Client: The target is a lysozyme inhibitor LprI-like N-terminal domain-containing protein from Xanthomonadales, possibly just one domain: MAVDVAAPLYGRDVVAEGRRLGLRPTYKGCLDASGGVIPDMRDCISEEMGYQDERLNRVYKQVMAKLDPTAKRALRDEERAWILQRDIDCDPGPEPGQGMELDAYGCAVRSTASRARELEQMLQK

The starting binder is a nanobody: QVQLVESGGGLVQAGGSLRLSCAASGFTIRFRVMYWYRQAPGKEREWVAAINGFSGNTEYADSVKGRFTISRDNAKNTVYLQMNSLKPEDTAVYYCYVELPEEYWGQGTQVTVSA

Folding the sequences together gives this model.
Amino acid sequence: MAVDVAAPLYGRDVVAEGRRLGLRPTYKGCLDASGGVIPDMRDCISEEMGYQDERLNRVYKQVMAKLDPTAKRALRDEERAWILQRDIDCDPGPEPGQGMELDAYGCAVRSTASRARELEQMLQK
Amino acid sequence: QVQLVESGGGLVQAGGSLRLSCAASGFTIRFRVMYWYRQAPGKEREWVAAINGFSGNTEYADSVKGRFTISRDNAKNTVYLQMNSLKPEDTAVYYCYVELPEEYWGQGTQVTVSA
């Protein structure tokens, strides 16, 4: 059941998408090993979210260290707007089932990874 | 506008219980690790507990394991700290904390445990 819902994310350009965003190979390996078992998939997603949060935090601080006060304020406002938008985009709705929760968590992982990548690109110029 | 508002502190005798609440706004706790910290007079702020909003997995400082329980209600966007078997050494201001990546602290709520 959960395996079937996740199947459209596998077998296409999921590996290329993950590589582009900087999702870890261990994340895909964890999901593959879960065999579609929801508690195991949730653990995989939680671990990757922890990694992507740390990645985002690290690069945000690096970018901030290079910015003047006006640009610092602008980035803070942008990040607050991004947080709000991500929470809206990934909202599973009221009373979500387990599959909808997994989709919401996966959405949050990808959005966080995407934001971290955006900031890393700012750092590289 | 990210805000964290703690409540539920107070004065209690040793062996008693209190339940702290942290109401969050400006973000969804479901997608975050939420933390409780505390600071006793004259001491550095120390970590107490954490909860992963995704999985519900929890972690505790050794000094509170078995006595404190962190939990959350994603629908109310609120994190809780149930404190049982309180000791005078638990006396502190308790703070809710999140990193987004900016660090956000609540104003804190005072817990006082009398002997």
């Amino acid at each position: 059941m959960a395996v079937d819902v996740a199947a459209p994310l596998y077998g296409r350009d999921v590996v290329a998408e993950g590589r582009r965003l900087g999702l870890r190979p261990t994340y895909k390996g964890c999901l593959d090993a879960s065999g579609g078992v929801i508690p195991d998939m949730r653990d995989c997603i939680s671990e990757e979210m922890g990694y992507q949060d740390e990645r985002l935090n690290r690069v945000y601080k690096q970018v901030m260290a290079k910015l003047d006060p006006t640009a610092k304020r602008a980035l803070r406002d942008e990040e607050r707007a991004w947080i709000l938008q991500r929470d809206i985009d990934c909202d599973p709705g009221p009373e979500p089932g387990q599959g909808m929760e997994l989709d919401a968590y996966g959405c949050a992982v990808r959005s966080t990874a995407s934001r971290a990548r955006e900031l890393e690109q700012m750092l590289q110029k | 506008q990210v805000q964290l508002v703690e409540s539920g502190g107070g004065l209690v005798q040793a062996g008693g219980s209190l339940r702290l609440s942290c109401a969050a706004s400006g973000f969804t706790i479901r997608f975050r690790v939420m933390y409780w910290y505390r600071q006793a007079p004259g001491k550095e702020r120390e970590w107490v507990a954490a909860i992963n909003g995704f999985s519900g997995n929890t972690e505790y400082a050794d000094s509170v394991k078995g006595r404190f329980t962190i939990s959350r209600d994603n629908a109310k966007n609120t994190v809780y700290l149930q404190m049982n078997s309180l000791k005078p050494e638990d006396t502190a201001v308790y703070y809710c904390y999140v990193e987004l990546p900016e660090e956000y602290w609540g104003q804190g709520t005072q817990v006082t445990v009398s002997a």

Where does it sit?

Consultant: Mostly on target helices between Arg42 and Ala108, plus an intervening loop. Numbering is sequential along each chain, not by an antibody scheme. Every structure and binding verdict here is predicted from modeled interfaces rather than measured. Each variant is compared with the baseline, the best design so far.

Client: Binder Phe27 grazes target Ile83 and Asp87, Arg30 rests on target Pro92 and Tyr105, and Glu102 bonds to target Tyr60 and Arg76. What happens with Phe27 to Gly, Arg30 to Asn and Glu102 to Lys?

Consultant: Predicted binding gets much weaker, with no reliable pose. Lysine would put a positive charge beside target Arg76, a plausible cause, though the substitutions can't be separated.

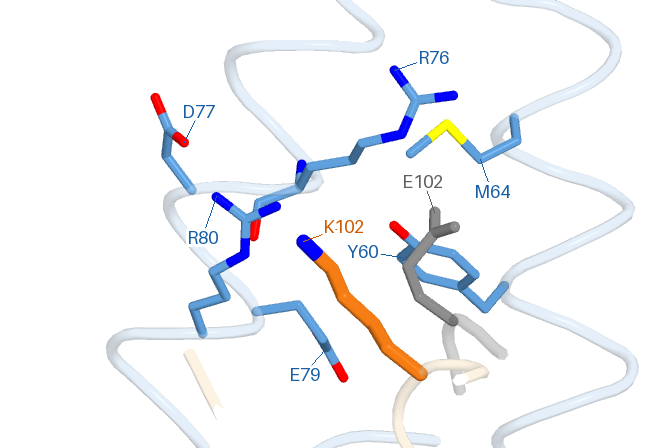
Glu102 to Lys, overlaid on the baseline pose near target Tyr60 and Arg76, with the old side chain gray, the new orange and target residues blue. Only one of the repeated predictions is pictured each time, with dashes for its possible hydrogen bonds; some don't hold up in repeat predictions, and the text doesn't count them.

Client: Would you expect Arg30 to Ile with Asn57 to Arg to loosen the hold? Binder Asn57 only brushes target Asp43.

Consultant: Yes, the predicted hold loosens. Arg57 gains a salt bridge to target Asp43, but Ile30 scarcely reaches target Pro92 and Tyr105. The lost packing may outweigh the new charge pair.

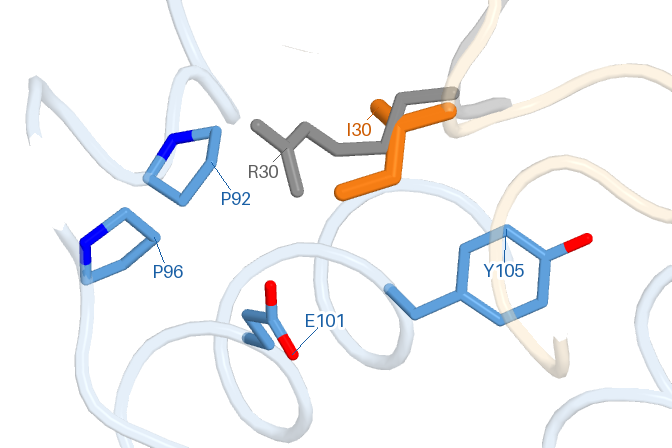
Arg30 to Ile beside target Pro92 and Tyr105.

Client: Binder Phe54 lies against target Ile45, Met49 and Tyr105. Is Phe54 to Met with Arg30 to Trp an improvement or a regression?

Consultant: Neither; it is predicted to perform on par, so the baseline stays. Trp30 keeps arginine's packing, adds target Glu101 and hydrogen-bonds to target Tyr105. Met54 keeps phenylalanine's contacts and adds target Ser46. Both seem large enough to cover the same surfaces.

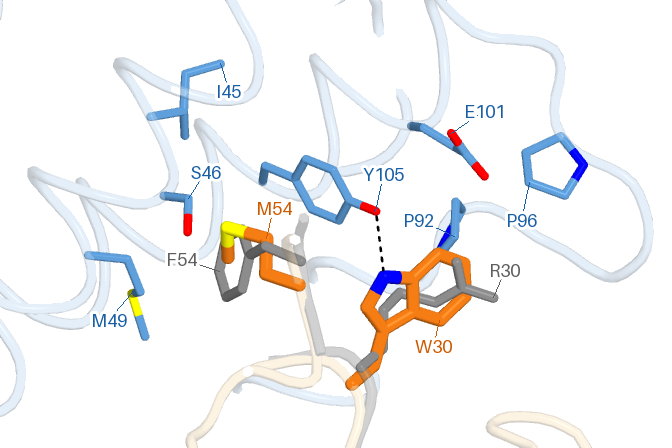
Phe54 to Met and Arg30 to Trp near target Ile45, Met49, Pro92 and Tyr105.

Client: Binder Phe31 nestles among target Asp87, Cys90, Ala104, Tyr105 and Ala108, and Leu100 touches target Ile83. Any benefit from Phe27 to Leu, Phe31 to Ile and Leu100 to Pro?

Consultant: None. They are a large predicted liability, leaving no dependable pose. Branched isoleucine may fill the ring's space poorly, and proline could distort CDR3.

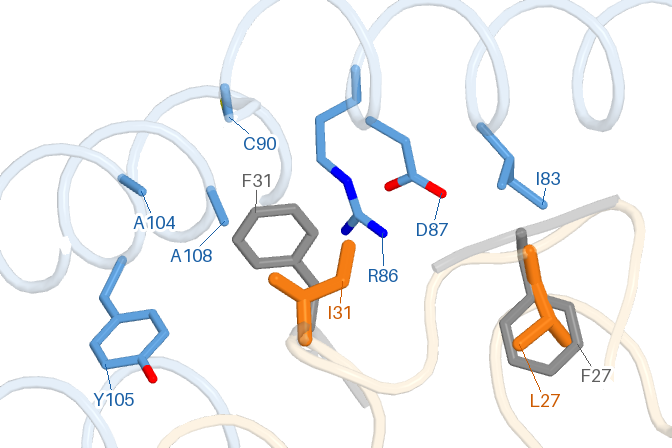
Phe31 to Ile and Phe27 to Leu, overlaid on the baseline pose near target Ile83, Asp87 and Tyr105.

Client: I'm thinking about Phe54 to Tyr with Pro101 to Arg. Binder Pro101 sits against target Asn57, Tyr60 and Glu79. Worth it?

Consultant: Probably, yes. A gain is predicted, making this the baseline. Arg101 forms salt bridges with target Asp53 and Glu79, hydrogen-bonds to target Asn57 and packs against target Leu56 and Tyr60. Tyr54 trades target Ile45 for Ser46 and Ala108. Binder Arg32 switches from target Asp53 to Asp87, and binder Glu99 loses its bridge to target Lys61. A long polar side chain plausibly suits position 101, but the credit is shared.

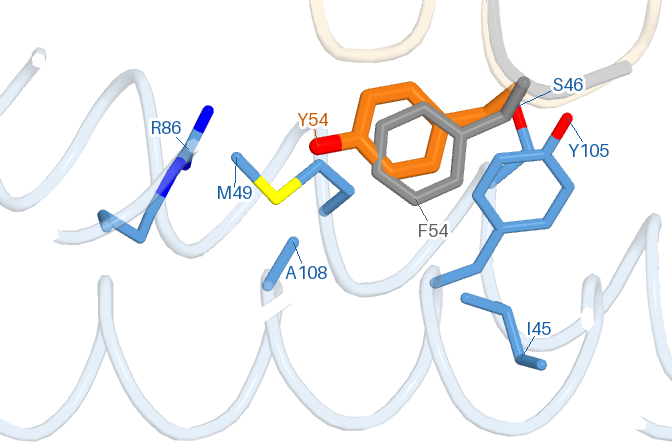
Phe54 to Tyr among target Ser46, Met49, Tyr105 and Ala108.

Client: Binder Phe31 keeps its pocket, while Leu100 now only skims target Arg80 and Ile83. Might Phe31 to Tyr with Leu100 to Tyr bind more poorly?

Consultant: Yes, far poorer binding is expected, and no convincing pose emerges. Either the added hydroxyl at 31 or the bulkier ring at 100 could be hard to accommodate.

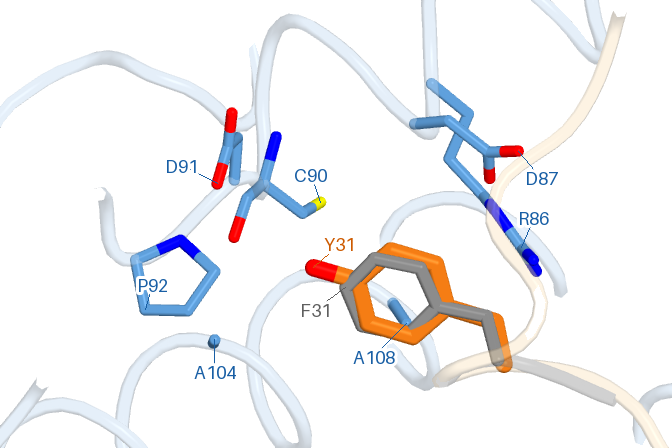
Phe31 to Tyr, overlaid on the baseline pose near target Asp87, Cys90 and Ala104.

Client: Binder Arg30 now also pairs with target Glu101. What happens with Arg30 to Thr and, in the neighboring pocket, Phe31 to Met?

Consultant: Predicted binding drops sharply, without a trustworthy pose. Threonine can't form that salt bridge and methionine lacks a flat ring, so adjacent anchors may weaken together.

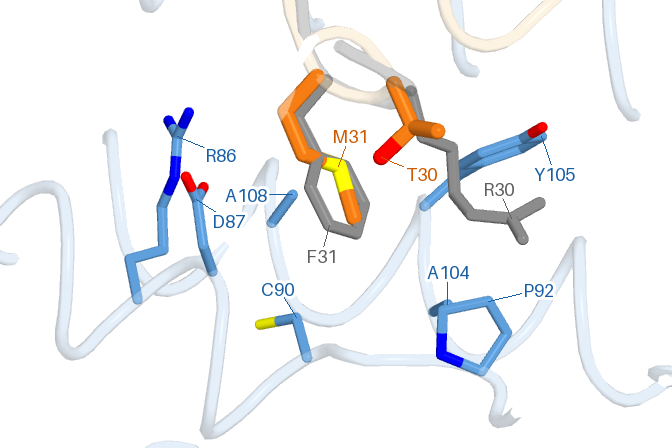
Phe31 to Met and Arg30 to Thr near target Cys90, Pro92 and Tyr105.

Client: Binder Thr28 hydrogen-bonds to target Asp87 through both backbone and side chain. Would Thr28 to Ser, with Leu100 to Met beside target Ile83, loosen the hold?

Consultant: No, it tightens in the prediction, and both substitutions carry forward. Ser28 keeps the backbone bond and packing but loses the side-chain bond. Met100 settles against target Ile83, and binder Arg101 adds contacts with target Asn57. Flexible methionine may seat CDR3 better.

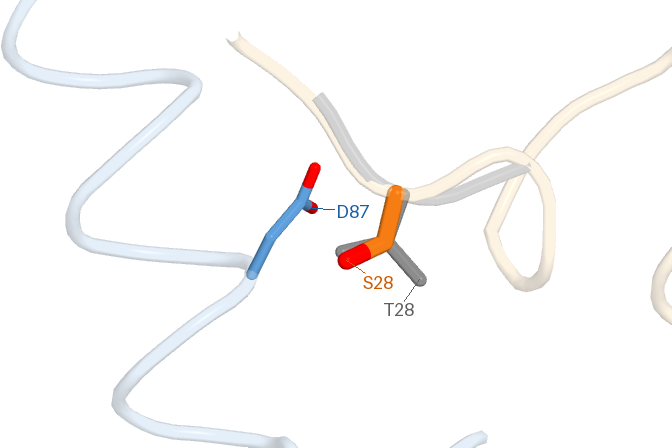
Thr28 to Ser beside target Asp87.

Client: Binder Ser28 holds target Asp87, Gly53 has a backbone bond to target Tyr105, and Arg101 bridges target Asp53 and Glu79. Are Ser28 to Val, Gly53 to Asn and Arg101 to Gln an improvement or a regression?

Consultant: A predicted improvement, and the new baseline. Val28 and Asn53 keep the backbone bonds, and Asn53 adds packing against target Met49. Gln101 gives up both salt bridges but retains hydrogen bonds to target Asn57 and packing against target Leu56, Tyr60 and Glu79. Binder Phe31 also reaches target Arg86. Apparently neither a hydroxyl at 28 nor a charge at 101 is required.

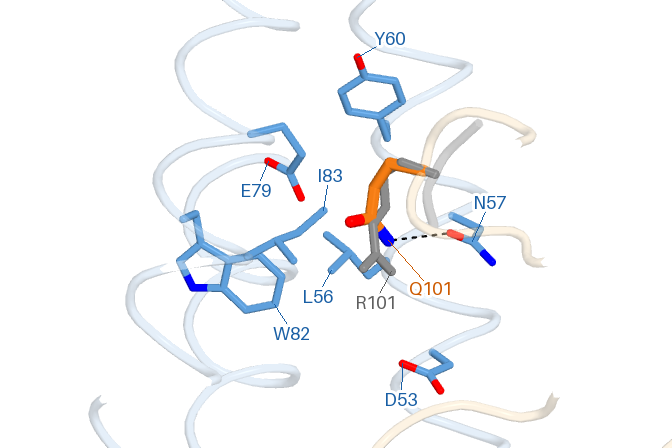
Arg101 to Gln among target Asp53, Asn57, Tyr60 and Glu79.

Client: Alongside those contacts, binder Ser55 has a backbone bond to target Ser46. Any benefit from Asn53 to Leu, Ser55 to Tyr and Gln101 to Trp?

Consultant: None; a heavy loss is predicted, and the pose shifts. Leu53 loses target Met49, Tyr55 leans on target Arg42, and Trp101 moves to target Arg80, Ile83 and Leu84. Binder Val28 loses its backbone bond too. Tryptophan may be too bulky for glutamine's niche.

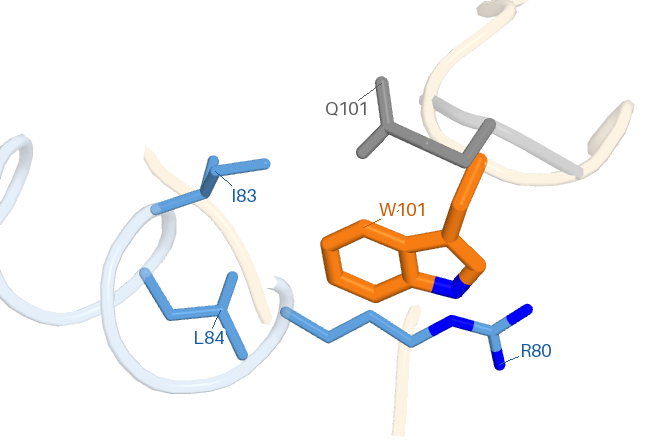
Gln101 to Trp near target Arg80, Ile83 and Leu84, with the old binder overlaid on the new pose.

Client: Binder Gly26 has no lasting target contact, and Arg32 sits near the like-charged target Arg86. Are Gly26 to Leu and Arg32 to Phe worth it?

Consultant: Probably not; binding is predicted to fall steeply, with no credible pose. The contacts don't explain this, since removing repulsion should help. CDR1 may need glycine's backbone freedom or arginine's polarity.

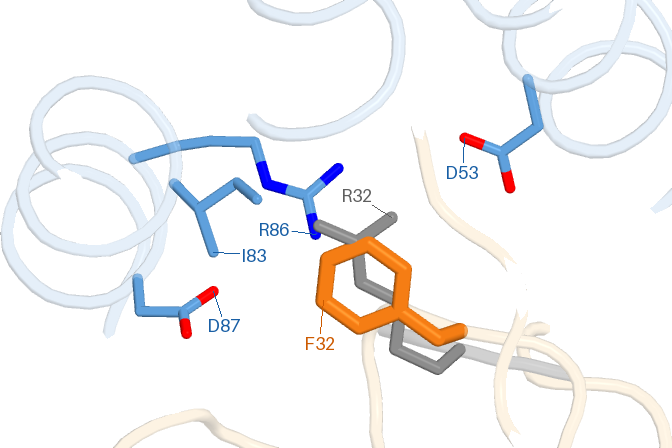
Arg32 to Phe, overlaid on the baseline pose near target Asp53, Arg86 and Asp87.

Client: Binder Phe31 fills its pocket, Asn53 touches target Met49, and Met100 touches target Ile83. Might Phe31 to His, Asn53 to Met and Met100 to Leu bind more poorly?

Consultant: Yes, poorer binding is expected. His31 gains a backbone bond to target Arg86 but stops packing against it, Asp87 and Ala108. Met53 loses target Met49, while Leu100 keeps target Ile83. A smaller, polar ring probably fills the pocket less well.

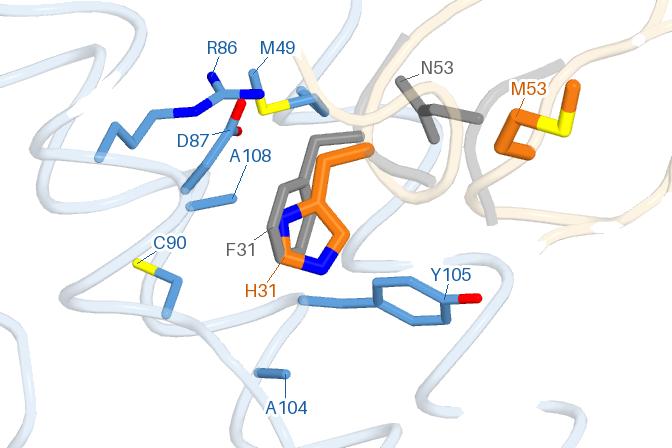
Phe31 to His and Asn53 to Met near target Met49, Arg86, Cys90 and Tyr105.

Client: Binder Tyr54 now spans target Arg42, Ile45, Glu101, Leu102 and Tyr105. Binder Tyr104 hydrogen-bonds to target Arg80, and Arg32 still faces target Arg86. What happens with Arg32 to Met, Tyr54 to Glu and Tyr104 to Phe?

Consultant: Predicted binding gets far weaker, and the binder shifts. Glu54 retains only target Tyr105, Phe104 has no stable contact, and Met32 hardly touches the target. A carboxylate likely suits that largely hydrophobic patch poorly, and phenylalanine lacks the hydroxyl for target Arg80.

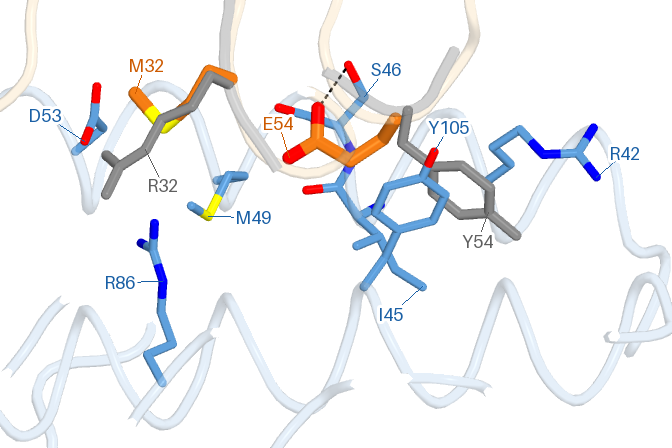
Tyr54 to Glu and Arg32 to Met near target Ile45, Arg86 and Tyr105.

Client: Binder Val28 bonds to target Asp87 and Gln101 to target Asn57. Would restoring the starting residues, Val28 to Thr and Gln101 to Pro, loosen the hold?

Consultant: Yes, the modeled hold loosens greatly. Thr28 matches valine's contacts. Pro101 still packs in the same niche but loses the hydrogen bonds to target Asn57. Proline has neither a backbone NH nor a polar side chain, making it the likelier cause.

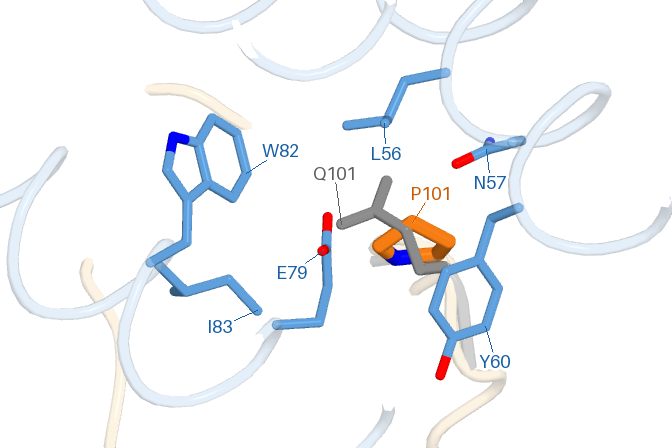
Gln101 to Pro beside target Leu56, Asn57, Tyr60 and Glu79.

Client: Binder Phe31 and Tyr54 both pack against target Tyr105 and its surroundings. Is Phe31 to Tyr with Tyr54 to Arg an improvement or a regression?

Consultant: A predicted regression. Tyr31 stays in the pocket and hydrogen-bonds to target Cys90's backbone, though it loses target Asp87 and Ala104. Arg54 leaves its patch for target Asp43 and a salt bridge with target Glu47, probably a poor exchange for broad packing.

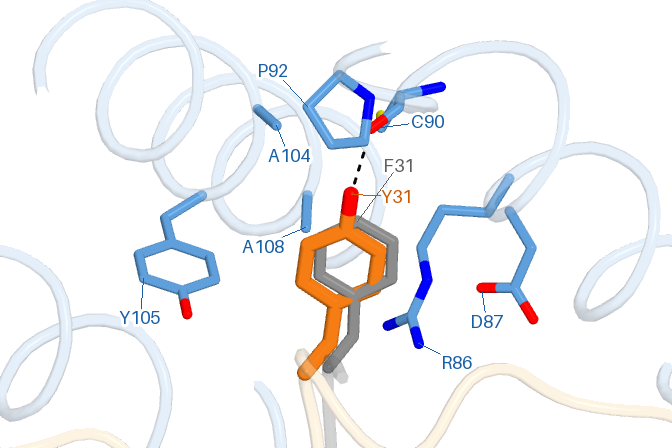
Phe31 to Tyr among target Arg86, Cys90, Tyr105 and Ala108.

Client: With binder Asn53 on target Met49, Tyr54 in its patch and Gln101 on target Asn57, is there any benefit from Asn53 to Phe, Tyr54 to His and Gln101 to His?

Consultant: None. They are a major predicted liability. Phe53 adds target Ser46, and His101 adds a hydrogen bond to target Glu79. His54 bonds to target Arg42's backbone but loses target Ile45, Glu101 and Leu102. That lost packing may matter, though the contacts don't explain so large a drop.

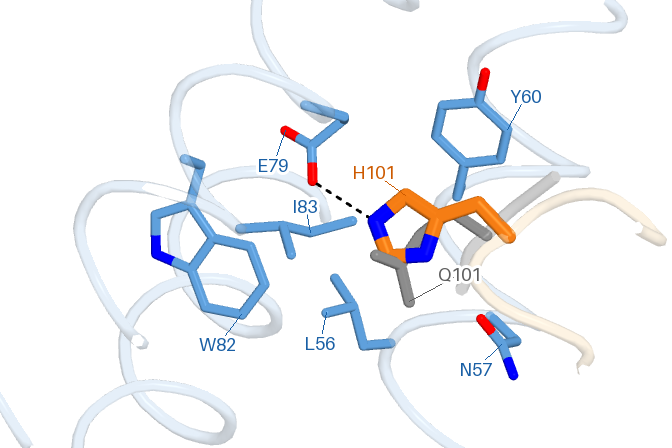
Gln101 to His near target Asn57, Tyr60 and Glu79.

Client: Binder Glu99 again pairs with target Lys61, and Glu102 with target Arg76. Are Tyr54 to Arg, Glu99 to Lys and Glu102 to Asp worth it?

Consultant: Probably not; predicted binding falls a long way, and the pose is uncertain. Lys99 would face a like charge, and shorter Asp102 may not reach its partners. Arg54 allowed a pose earlier, so it is unlikely to be the whole explanation.

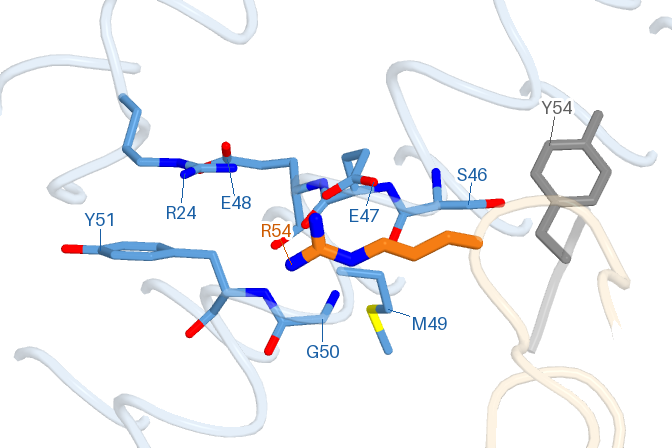
Tyr54 to Arg, overlaid on the baseline pose near target Ser46, Glu47 and Met49.

Client: Binder Glu102 also hydrogen-bonds to target Tyr60, as Tyr104 does to target Arg80. Might Glu102 to Leu and Tyr104 to Trp, with Tyr54 to Ile in the target Ile45 patch, bind more poorly?

Consultant: Yes, weaker binding is expected. Ile54 still packs widely, trading target Glu101 and Leu102 for Ser46 and Met49. Leu102 and Trp104 on the binder merely rest against target Arg76 and Arg80. Losing their polar bonds is a plausible cost.

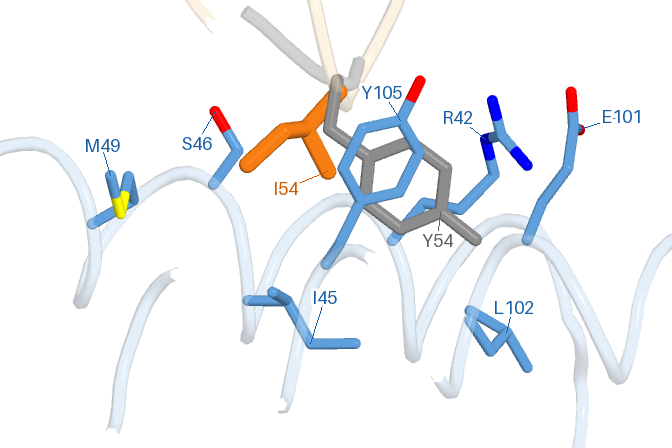
Tyr54 to Ile among target Arg42, Ile45, Met49 and Tyr105.

Client: Which design comes out best?

Consultant: The one carrying Thr28 to Val, Gly53 to Asn, Phe54 to Tyr, Leu100 to Met and Pro101 to Gln. It has a confidently modeled interface and is predicted to bind far better than the start: QVQLVESGGGLVQAGGSLRLSCAASGFVIRFRVMYWYRQAPGKEREWVAAINNYSGNTEYADSVKGRFTISRDNAKNTVYLQMNSLKPEDTAVYYCYVEMQEEYWGQGTQVTVSA

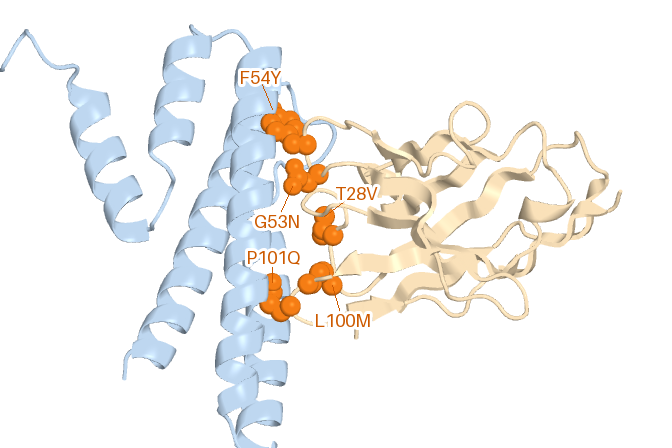
The final complex, with target pale blue, binder pale orange and side chains that differ from the start as orange spheres.

Client: So what does this target want?

Consultant: The predictions favor broad packing around target Tyr105: a large side chain at binder 30, phenylalanine at 31, and tyrosine or a similarly large, mostly nonpolar residue at 54. Binder 28 and 53 supply backbone bonds to target Asp87 and Tyr105, with Asn53 also covering target Met49.

In CDR3, they favor Met100 against target Ile83 and a polar residue like Gln101 bonding to target Asn57. Binder Glu99, Glu102 and Tyr104 complement target Lys61, Arg76 and Arg80.

They disfavor reversing those glutamates' charges, shrinking 30 or 31, putting a charge at 54, and using proline or tryptophan at 101. These substitutions were all tried in combinations, so the preference at any single position remains an inference.